The surface this binder covers is a patch of helices and loops on its target, adenosylcobinamide kinase from Eubacterium. Nothing here is measured: every structure and every effect on binding is a prediction.

The target sequence is MLTLIIGGSGSGKSSFGEELAQKSNSKLYYLATMIPYGDEGKRRVERHLKLRKGKGFETIEEYMDIGNIDIPYGSCVLLEDLPNLVANNMFTKNPQKDINMFIVNGIVQLYNKVENMIIITGDVFSDGEKYDSLTNKYIRILASINNAVAEKADRVYEVVCGIDILLKREE

The starting design, a 68-residue minibinder, is DEKEEVKEEILEAAEELMERLEESDDDEESDELADWIRRVFHMLFDGGRDIDDYEEALEEILEILEEI

Predicted starting complex, target first:
């Protein structure tokens, strides 16, 4: 099953994703895409690692190429998150020529290995002011990937103020 | 409103960081520049930050641009 969770920071999207993953009978993996920056970033990561390990997750750190991670077949994967994965691939010296295709193909490759995949993303339109060309490019790429994943997903949720809202359910 | 103006200044500085990244021949410098740009976008789209967080980030970005 492929699930997409959309929400802003502090919405409860991470807790909701963890709860969904814990309902799986498979081995739980947390796929971390956020690069820790500085001592505070590293302390945040360590704190979250301890909490997630207590919930049964094994953490995989992969910031760029999620399609080639080494993960047991039939696992459950919680990917947090698409915004950072897009930023990591976009803002590097030699970015992929088609970042949309690279990331979507990586998601499909990973999904073919697992029983359950839960993807956490941000709501691009909640910050939708006109920006410079670089920001507009990021927003466009993230929105395109969010739409592609939502089309493939069996479930799409929005989380707002700790409330999960089912937006899509496959028949 | 004032928060959005600081965000715009941060994004303008990030554009300059990206131009510098594209011109860089030094792998260590390129990695540092890319890390800062990614940090900027994570901060801007991780909502719930206050204006003081954005102002501190802008100061750090401007310091990096002056060093390179």
């Amino acid at each position: 099953m492929l699930t997409l969770i959309i929400g802003g920071s502090g919405s409860g999207k991470s807790s909701f994703g963890e709860e969904l993953a814990q309902k799986s009978n498979s081995k739980l993996y947390y796929l971390a895409t956020m690069i820790p920056y500085g001592d505070e970033g590293k302390r945040r990561v360590e704190r979250h690692l301890k909490l997630r390990k207590g919930k049964g997750f094994e953490t995989i750190e992969e910031y760029m190429d999620i399609g080639n991670i080494d993960i047991p077949y039939g696992s459950c994967v919680l990917l947090e998150d698409l915004p950072n994965l897009v930023a990591n691939n976009m803002f590097t010296k030699n970015p992929q020529k088609d970042i949309n295709m690279f990331i979507v193909n990586g998601i499909v490759q990973l999904y073919n290995k697992v029983e359950n995949m839960i993807i956490i993303t941000g709501d691009v339109f909640s910050d939708g002011e006109k920006y410079d060309s670089l920001t507009n490019k990021y927003i466009r790429i993230l929105a395109s990937i969010n739409n592609a994943v939502a089309e493939k997903a069996d479930r799409v949720y929005e989380v707002v103020c700790g409330i999960d809202i089912l937006l899509k359910r496959e028949e | 409103d004032e928060k959005e103006e600081v965000k715009e200044e941060i994004l303008e500085a990030a554009e300059e960081l990206m131009e510098r990244l594209e011109e860089s021949d030094d792998d260590e410098e390129s990695d540092e520049l890319a890390d800062w740009i990614r940090r900027v976008f994570h901060m801007l789209f991780d909502g719930g930050r206050d204006i003081d967080d954005y102002e501190e980030a802008l100061e750090e970005i401007l310091e990096i641009l002056e060093e390179i």

Each candidate is made by editing the incumbent, the best design so far, and is compared with it.

What happens to predicted binding in the Leu44Val variant?

Result: It rises sharply, and this candidate becomes the incumbent. The starting design cannot be placed reliably on the target, and Val44, in the binder's second helix, makes no lasting contact with it. The benefit may be indirect, perhaps through how the smaller side chain fits between the binder's helices.

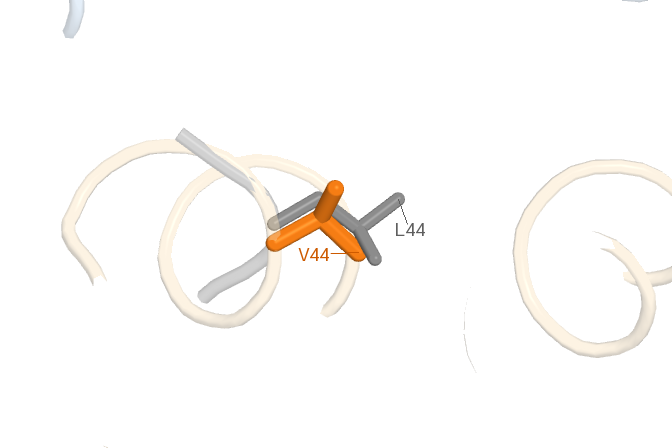
Leu44Val has no target residue close enough to draw; close-ups show old side chains in gray, new ones in orange and target residues in blue. Only one of the repeated predictions is pictured each time, with dashes for its possible hydrogen bonds; a bond that most other predictions lack is treated as absent in the text.

Is Glu12Arg predicted to improve on the incumbent?

Result: No, they are roughly equal, and the incumbent stays. Either side chain at this first-helix position only grazes target Asp132, probably too lightly for the charge reversal to matter.

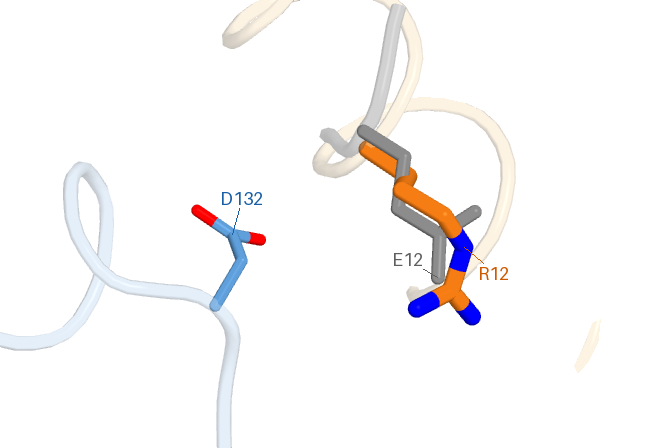
Glu12Arg is shown with target Asp132.

Do Glu15His, Arg38Gly and His42Phe together weaken the modelled interaction?

Result: Yes, greatly, and the candidate has no reliable placement. In the incumbent, Glu15 hydrogen-bonds to target Ser133, and His42 rests against target Met34. Arg38, in the second helix, lies against target Ile35, Ala87, Asn88 and Phe91 and hydrogen-bonds to the Phe91 backbone. Glycine cannot replace that reach, though no single edit can be blamed.

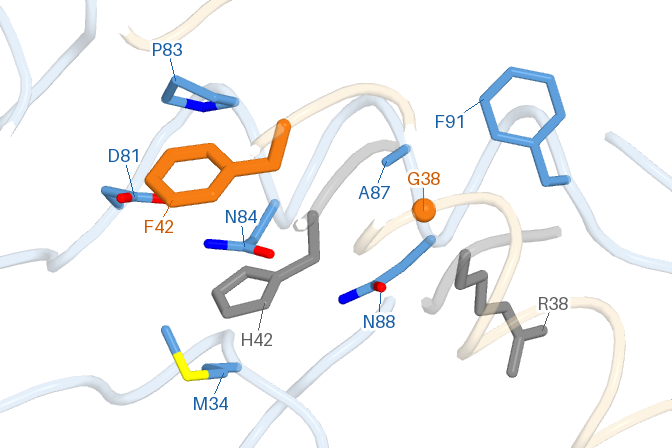
Arg38Gly and His42Phe appear with target residues including Met34, Ala87, Asn88 and Phe91.

If Glu15Gln, Ala34Ser and Asp35Tyr went into the binder, would the predicted complex be more or less stable?

Result: Less stable. Gln15 removes a negative charge near target Asp132 but keeps only the contact with target Leu134. Ser34 gains a hydrogen bond to the target's Phe91 backbone as Arg38 loses its own. Tyr35 stays against target Tyr37, while the binder's Arg39 and His42 lose their packing.

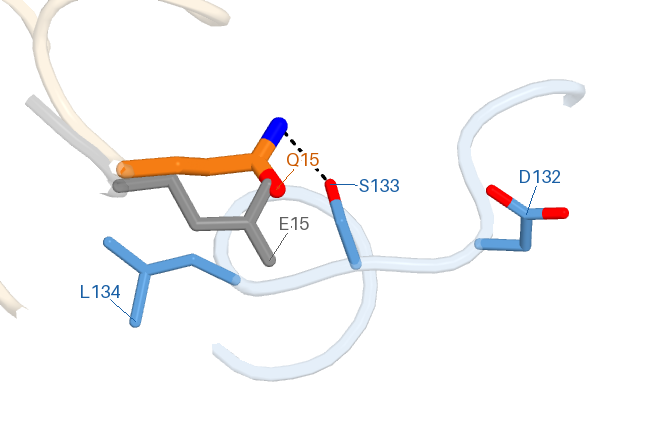
Glu15Gln is shown with target Asp132, Ser133 and Leu134.

How does predicted binding respond to Asp35Arg, Arg39Gly and Gly47Asp?

Result: It drops steeply. Asp35 and Arg39 both lean on target Tyr37, which their replacements only brush, and Glu15 loses its packing against target Leu134. Loop position 47 still skims target Ser9. The looser hold around Tyr37 is one plausible cause.

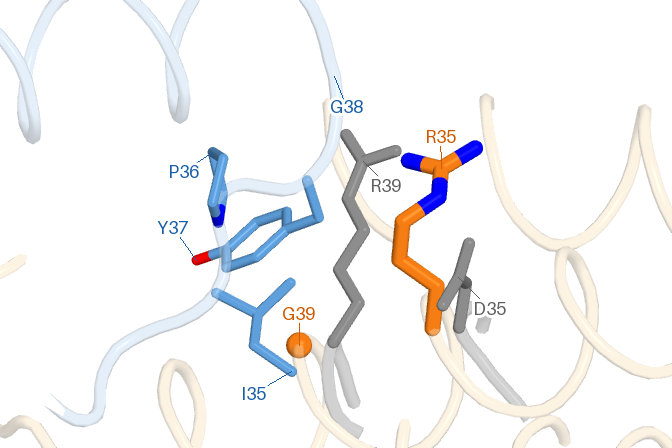
Asp35Arg and Arg39Gly appear with target Ile35, Pro36, Tyr37 and Gly38.

Would Ala14Glu be expected to outperform the incumbent?

Result: No, it is a large step backward, with no dependable binding position. Ala14, in the first helix, lightly touches target Leu134. A larger, charged side chain may fit poorly beside that hydrophobic residue and the nearby acidic Asp132.

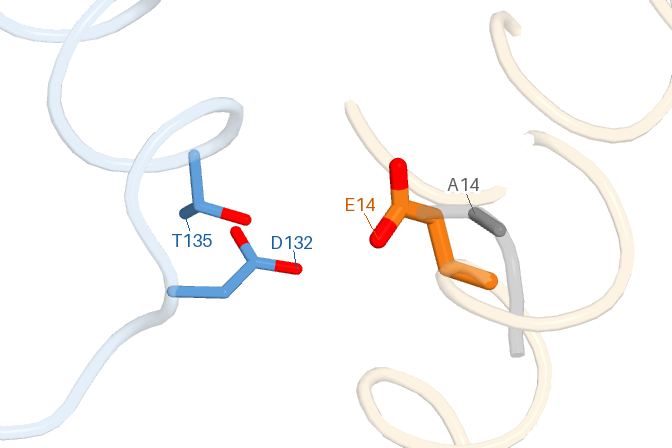
Ala14Glu is shown with target Asp132 and Thr135.

Does Arg38Met weaken the predicted interaction?

Result: Yes, severely, and the binder's placement becomes uncertain. Methionine is long and flexible but lacks arginine's charged, hydrogen-bonding tip. Length alone appears insufficient at this spot beside target Asn88 and Phe91.

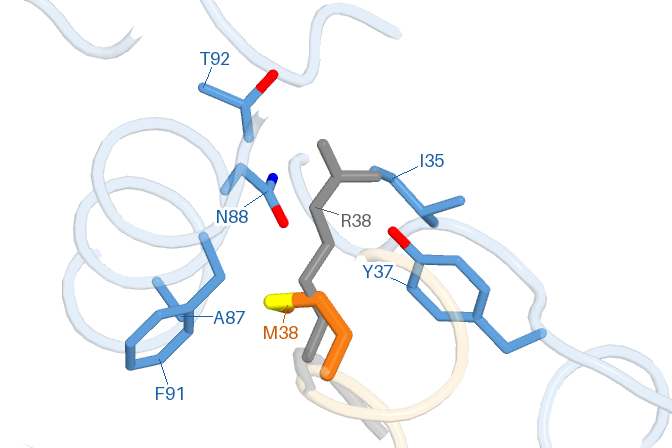
Arg38Met appears with target residues including Ile35, Ala87, Asn88 and Phe91.

With Arg39Phe, would the modelled complex be more or less stable?

Result: Much less stable. Both side chains lie against target Tyr37 from the second helix, so the contacts do not explain the loss. Arginine's charge or polarity may matter.

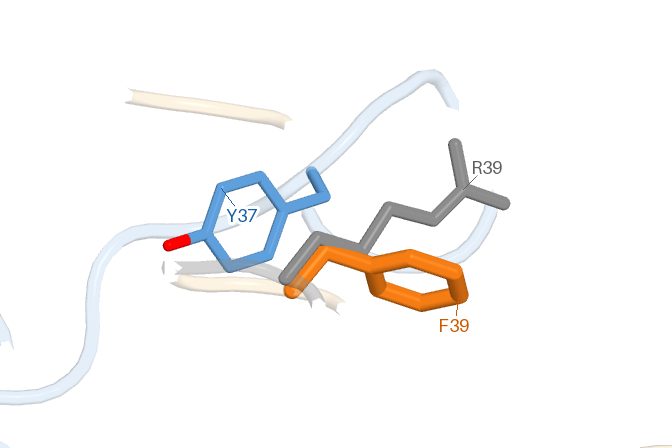
Arg39Phe is shown with target Tyr37.

What happens to predicted binding in the Arg38Ile variant?

Result: It goes down. Ile38 keeps target Ala87 and Phe91 and adds Tyr37, but gives up Ile35, Asn88 and the backbone hydrogen bond. The binder's Leu21 also slips off target Lys93. Hydrophobic contact seems to replace only part of what arginine offers.

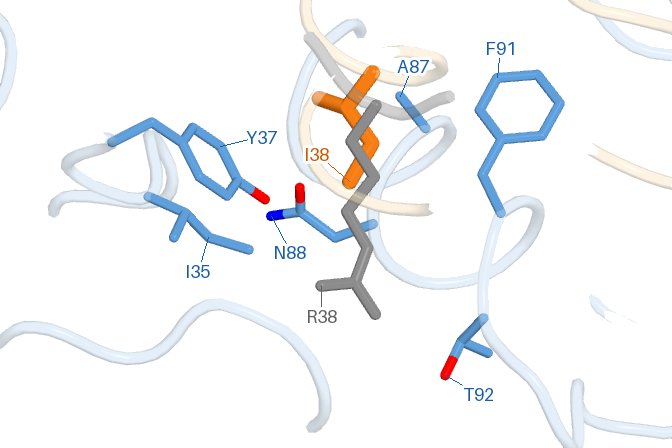
Arg38Ile appears with target residues including Tyr37, Ala87 and Phe91.

Is Leu21Val a predicted improvement on the incumbent?

Result: No, a step backward. Leu21, late in the first helix, nestles against target Thr92 and Lys93. Val21 trades that packing for a hydrogen bond from its backbone to Lys93, probably because its side chain is too short to reach.

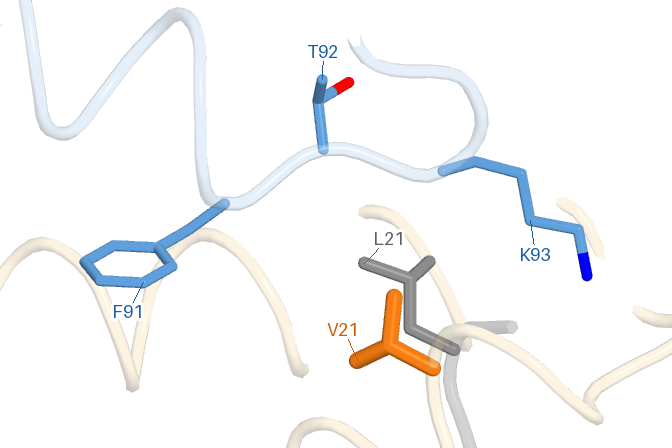
Leu21Val is shown with target Phe91, Thr92 and Lys93.

Do Ser30Asn, Glu32Arg, Ala34Ser and His42Glu weaken the modelled interaction?

Result: No, it tightens, and all four second-helix edits enter the incumbent. Ser34's hydroxyl can bond where alanine's methyl cannot, and it engages the target's Phe91 backbone, while Arg38 gains a bond to the target's Asn88 backbone. Position 30 still grazes target Lys93, position 32 remains free, and Glu42 touches target Met34 more lightly than histidine does. The new bonds may help, but Ala34Ser also appears in an earlier losing candidate, and no edit is isolated.

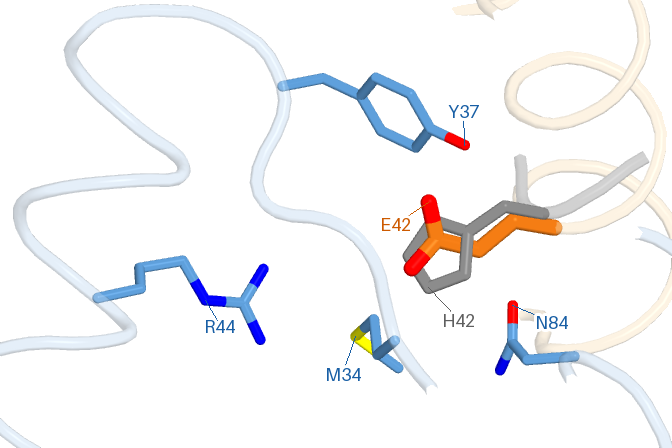
His42Glu appears with target Met34, Tyr37, Arg44 and Asn84.

Would Glu15Leu, Arg38Lys and Glu42Lys make the predicted complex more or less stable?

Result: Far less stable, with no trustworthy placement. Leucine's side chain cannot reproduce Glu15's hydrogen bond to the target's Leu134 backbone. Lys38 keeps the charge but lacks arginine's broad, flat tip, and Lys42 reverses a charge at the interface's edge. Any of these could contribute.

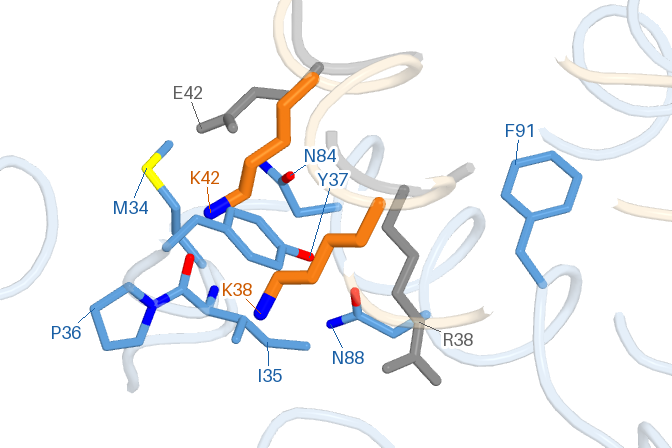
Arg38Lys and Glu42Lys are laid onto the earlier design's pose, with target residues including Met34, Asn88 and Phe91.

What does Asp35Tyr alone do to predicted binding?

Result: It lowers it. Tyr35 keeps target Tyr37, reaches target Gly41 and hydrogen-bonds to target Glu40. Elsewhere, however, Glu15 and Arg38 lose their bonds to the target's Leu134 and Asn88 backbones, and the binder's Glu8 leaves target Tyr131. The bulky ring may shift the binder, costing more than it gains locally.

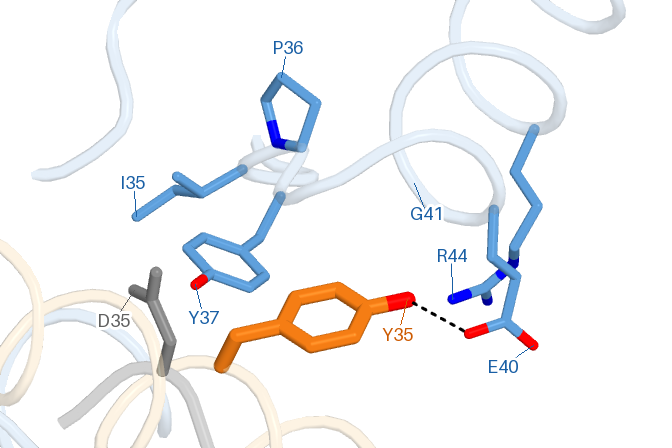
Asp35Tyr is shown with target residues including Tyr37, Glu40 and Gly41.

Is Gly47Ala expected to improve on the incumbent?

Result: No, it falls behind. Either residue just skims target Ser9, and the binder's Asp46 gains a hydrogen bond there. But Phe45 leaves target Thr135, and the same Glu15 and Arg38 bonds disappear. This binder loop may need a shape that glycine adopts most easily.

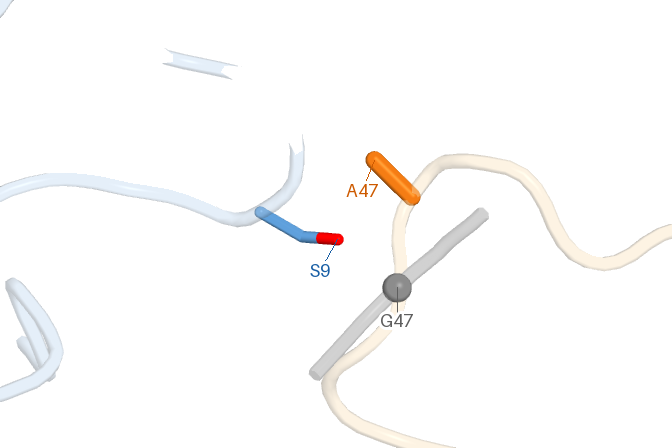
Gly47Ala appears with target Ser9.

Does Arg39Gln weaken the computed interaction?

Result: Yes, greatly. Gln39 still meets target Tyr37, but Arg38 loses its bonds to the target's Asn88 and Phe91 backbones, and Glu15 its bond to target Leu134. With both glutamine and phenylalanine faring badly, arginine's positive charge beside the aromatic ring may be what counts.

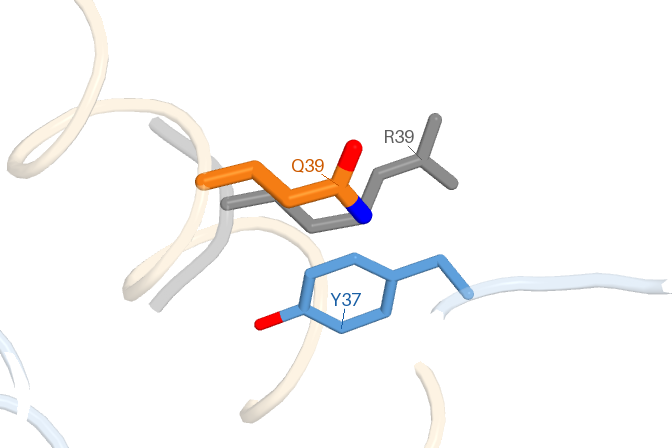
Arg39Gln is shown with target Tyr37.

If Glu15Gln, Asp46His and Gly48Glu went in, would the modelled complex be more or less stable?

Result: More stable, and all three edits join the incumbent. Gln15 removes the like charge beside target Asp132 and hydrogen-bonds to target Ser133 and the Ser133 and Leu134 backbones. His46 removes another near target Asp81, gives up a bond to Ser9, settles against Pro83 and Gly122, and hydrogen-bonds to Tyr138, all on the target. Glu48 makes no lasting contact. The binder gains a salt bridge from Asp25 to target Lys93 and loses one from Glu4 to target Lys130. Reduced repulsion is a plausible reason, but Glu15Gln also belongs to an earlier losing set, so credit stays with the group.

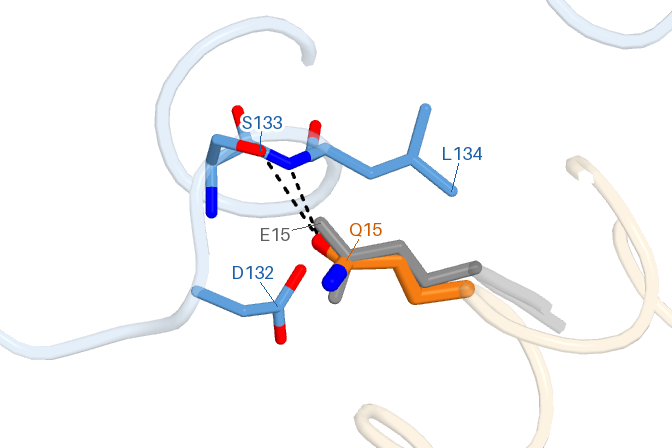
Glu15Gln appears with target Asp132, Ser133 and Leu134.

What happens to predicted binding with Glu8Gln, Glu12Asp, Asn30Ala and Arg38Pro?

Result: It falls sharply. Positions 8 and 12 lose faint contacts with target Lys130 and Asp132, while position 30 still brushes target Lys93. Pro38 retains target Ala87, Asn88 and Phe91 but loses Ile35, and Gln15's hydrogen bonds vanish. Proline may distort the second helix, though its effect is not isolated.

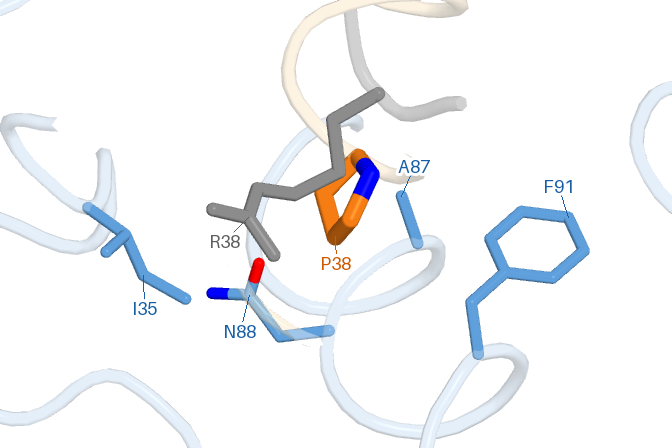
Arg38Pro is shown with target Ile35, Ala87, Asn88 and Phe91.

The best design carries Glu15Gln, Ser30Asn, Glu32Arg, Ala34Ser, His42Glu, Leu44Val, Asp46His and Gly48Glu. It is predicted to bind far better than the start, with a confidently modelled interface.

Its sequence is DEKEEVKEEILEAAQELMERLEESDDDEENDRLSDWIRRVFEMVFHGERDIDDYEEALEEILEILEEI

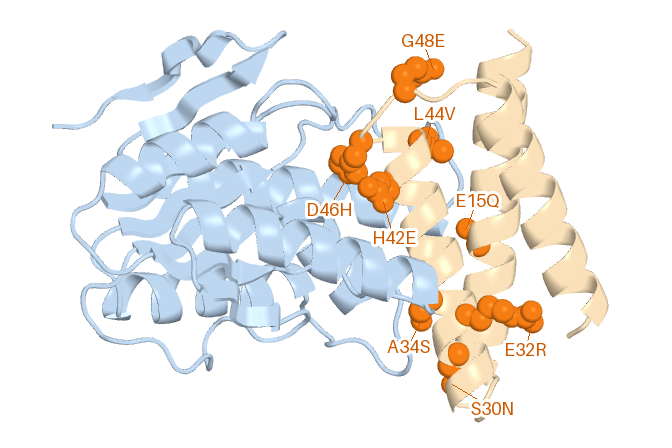
The final complex shows the target in pale blue, the binder in pale orange and side chains that differ from the start as orange spheres.

The predictions favor a hydrophobic center, with binder Leu11, Met18, Ile37, Phe41 and Phe45 covering target Phe91, Tyr131, Leu134, Thr135 and Tyr138, although no candidate alters those binder residues. They favor arginine at binder position 38, against target Ile35, Ala87, Asn88 and Phe91, and again at 39, even though Arg39 is not among the final design's firm contacts. Leucine suits position 21, beside target Thr92, and valine appears to help indirectly at 44.

Around that center they favor, as parts of successful groups, polar side chains: Gln15 at target Ser133 and Leu134, Ser34 at the target's Phe91 backbone, and His46 at target Tyr138. They suggest keeping Ala14 and Gly47 small, and avoiding a bulky ring at 35, replacement of either arginine, and probably added negative charge close against target Asp81 or Asp132.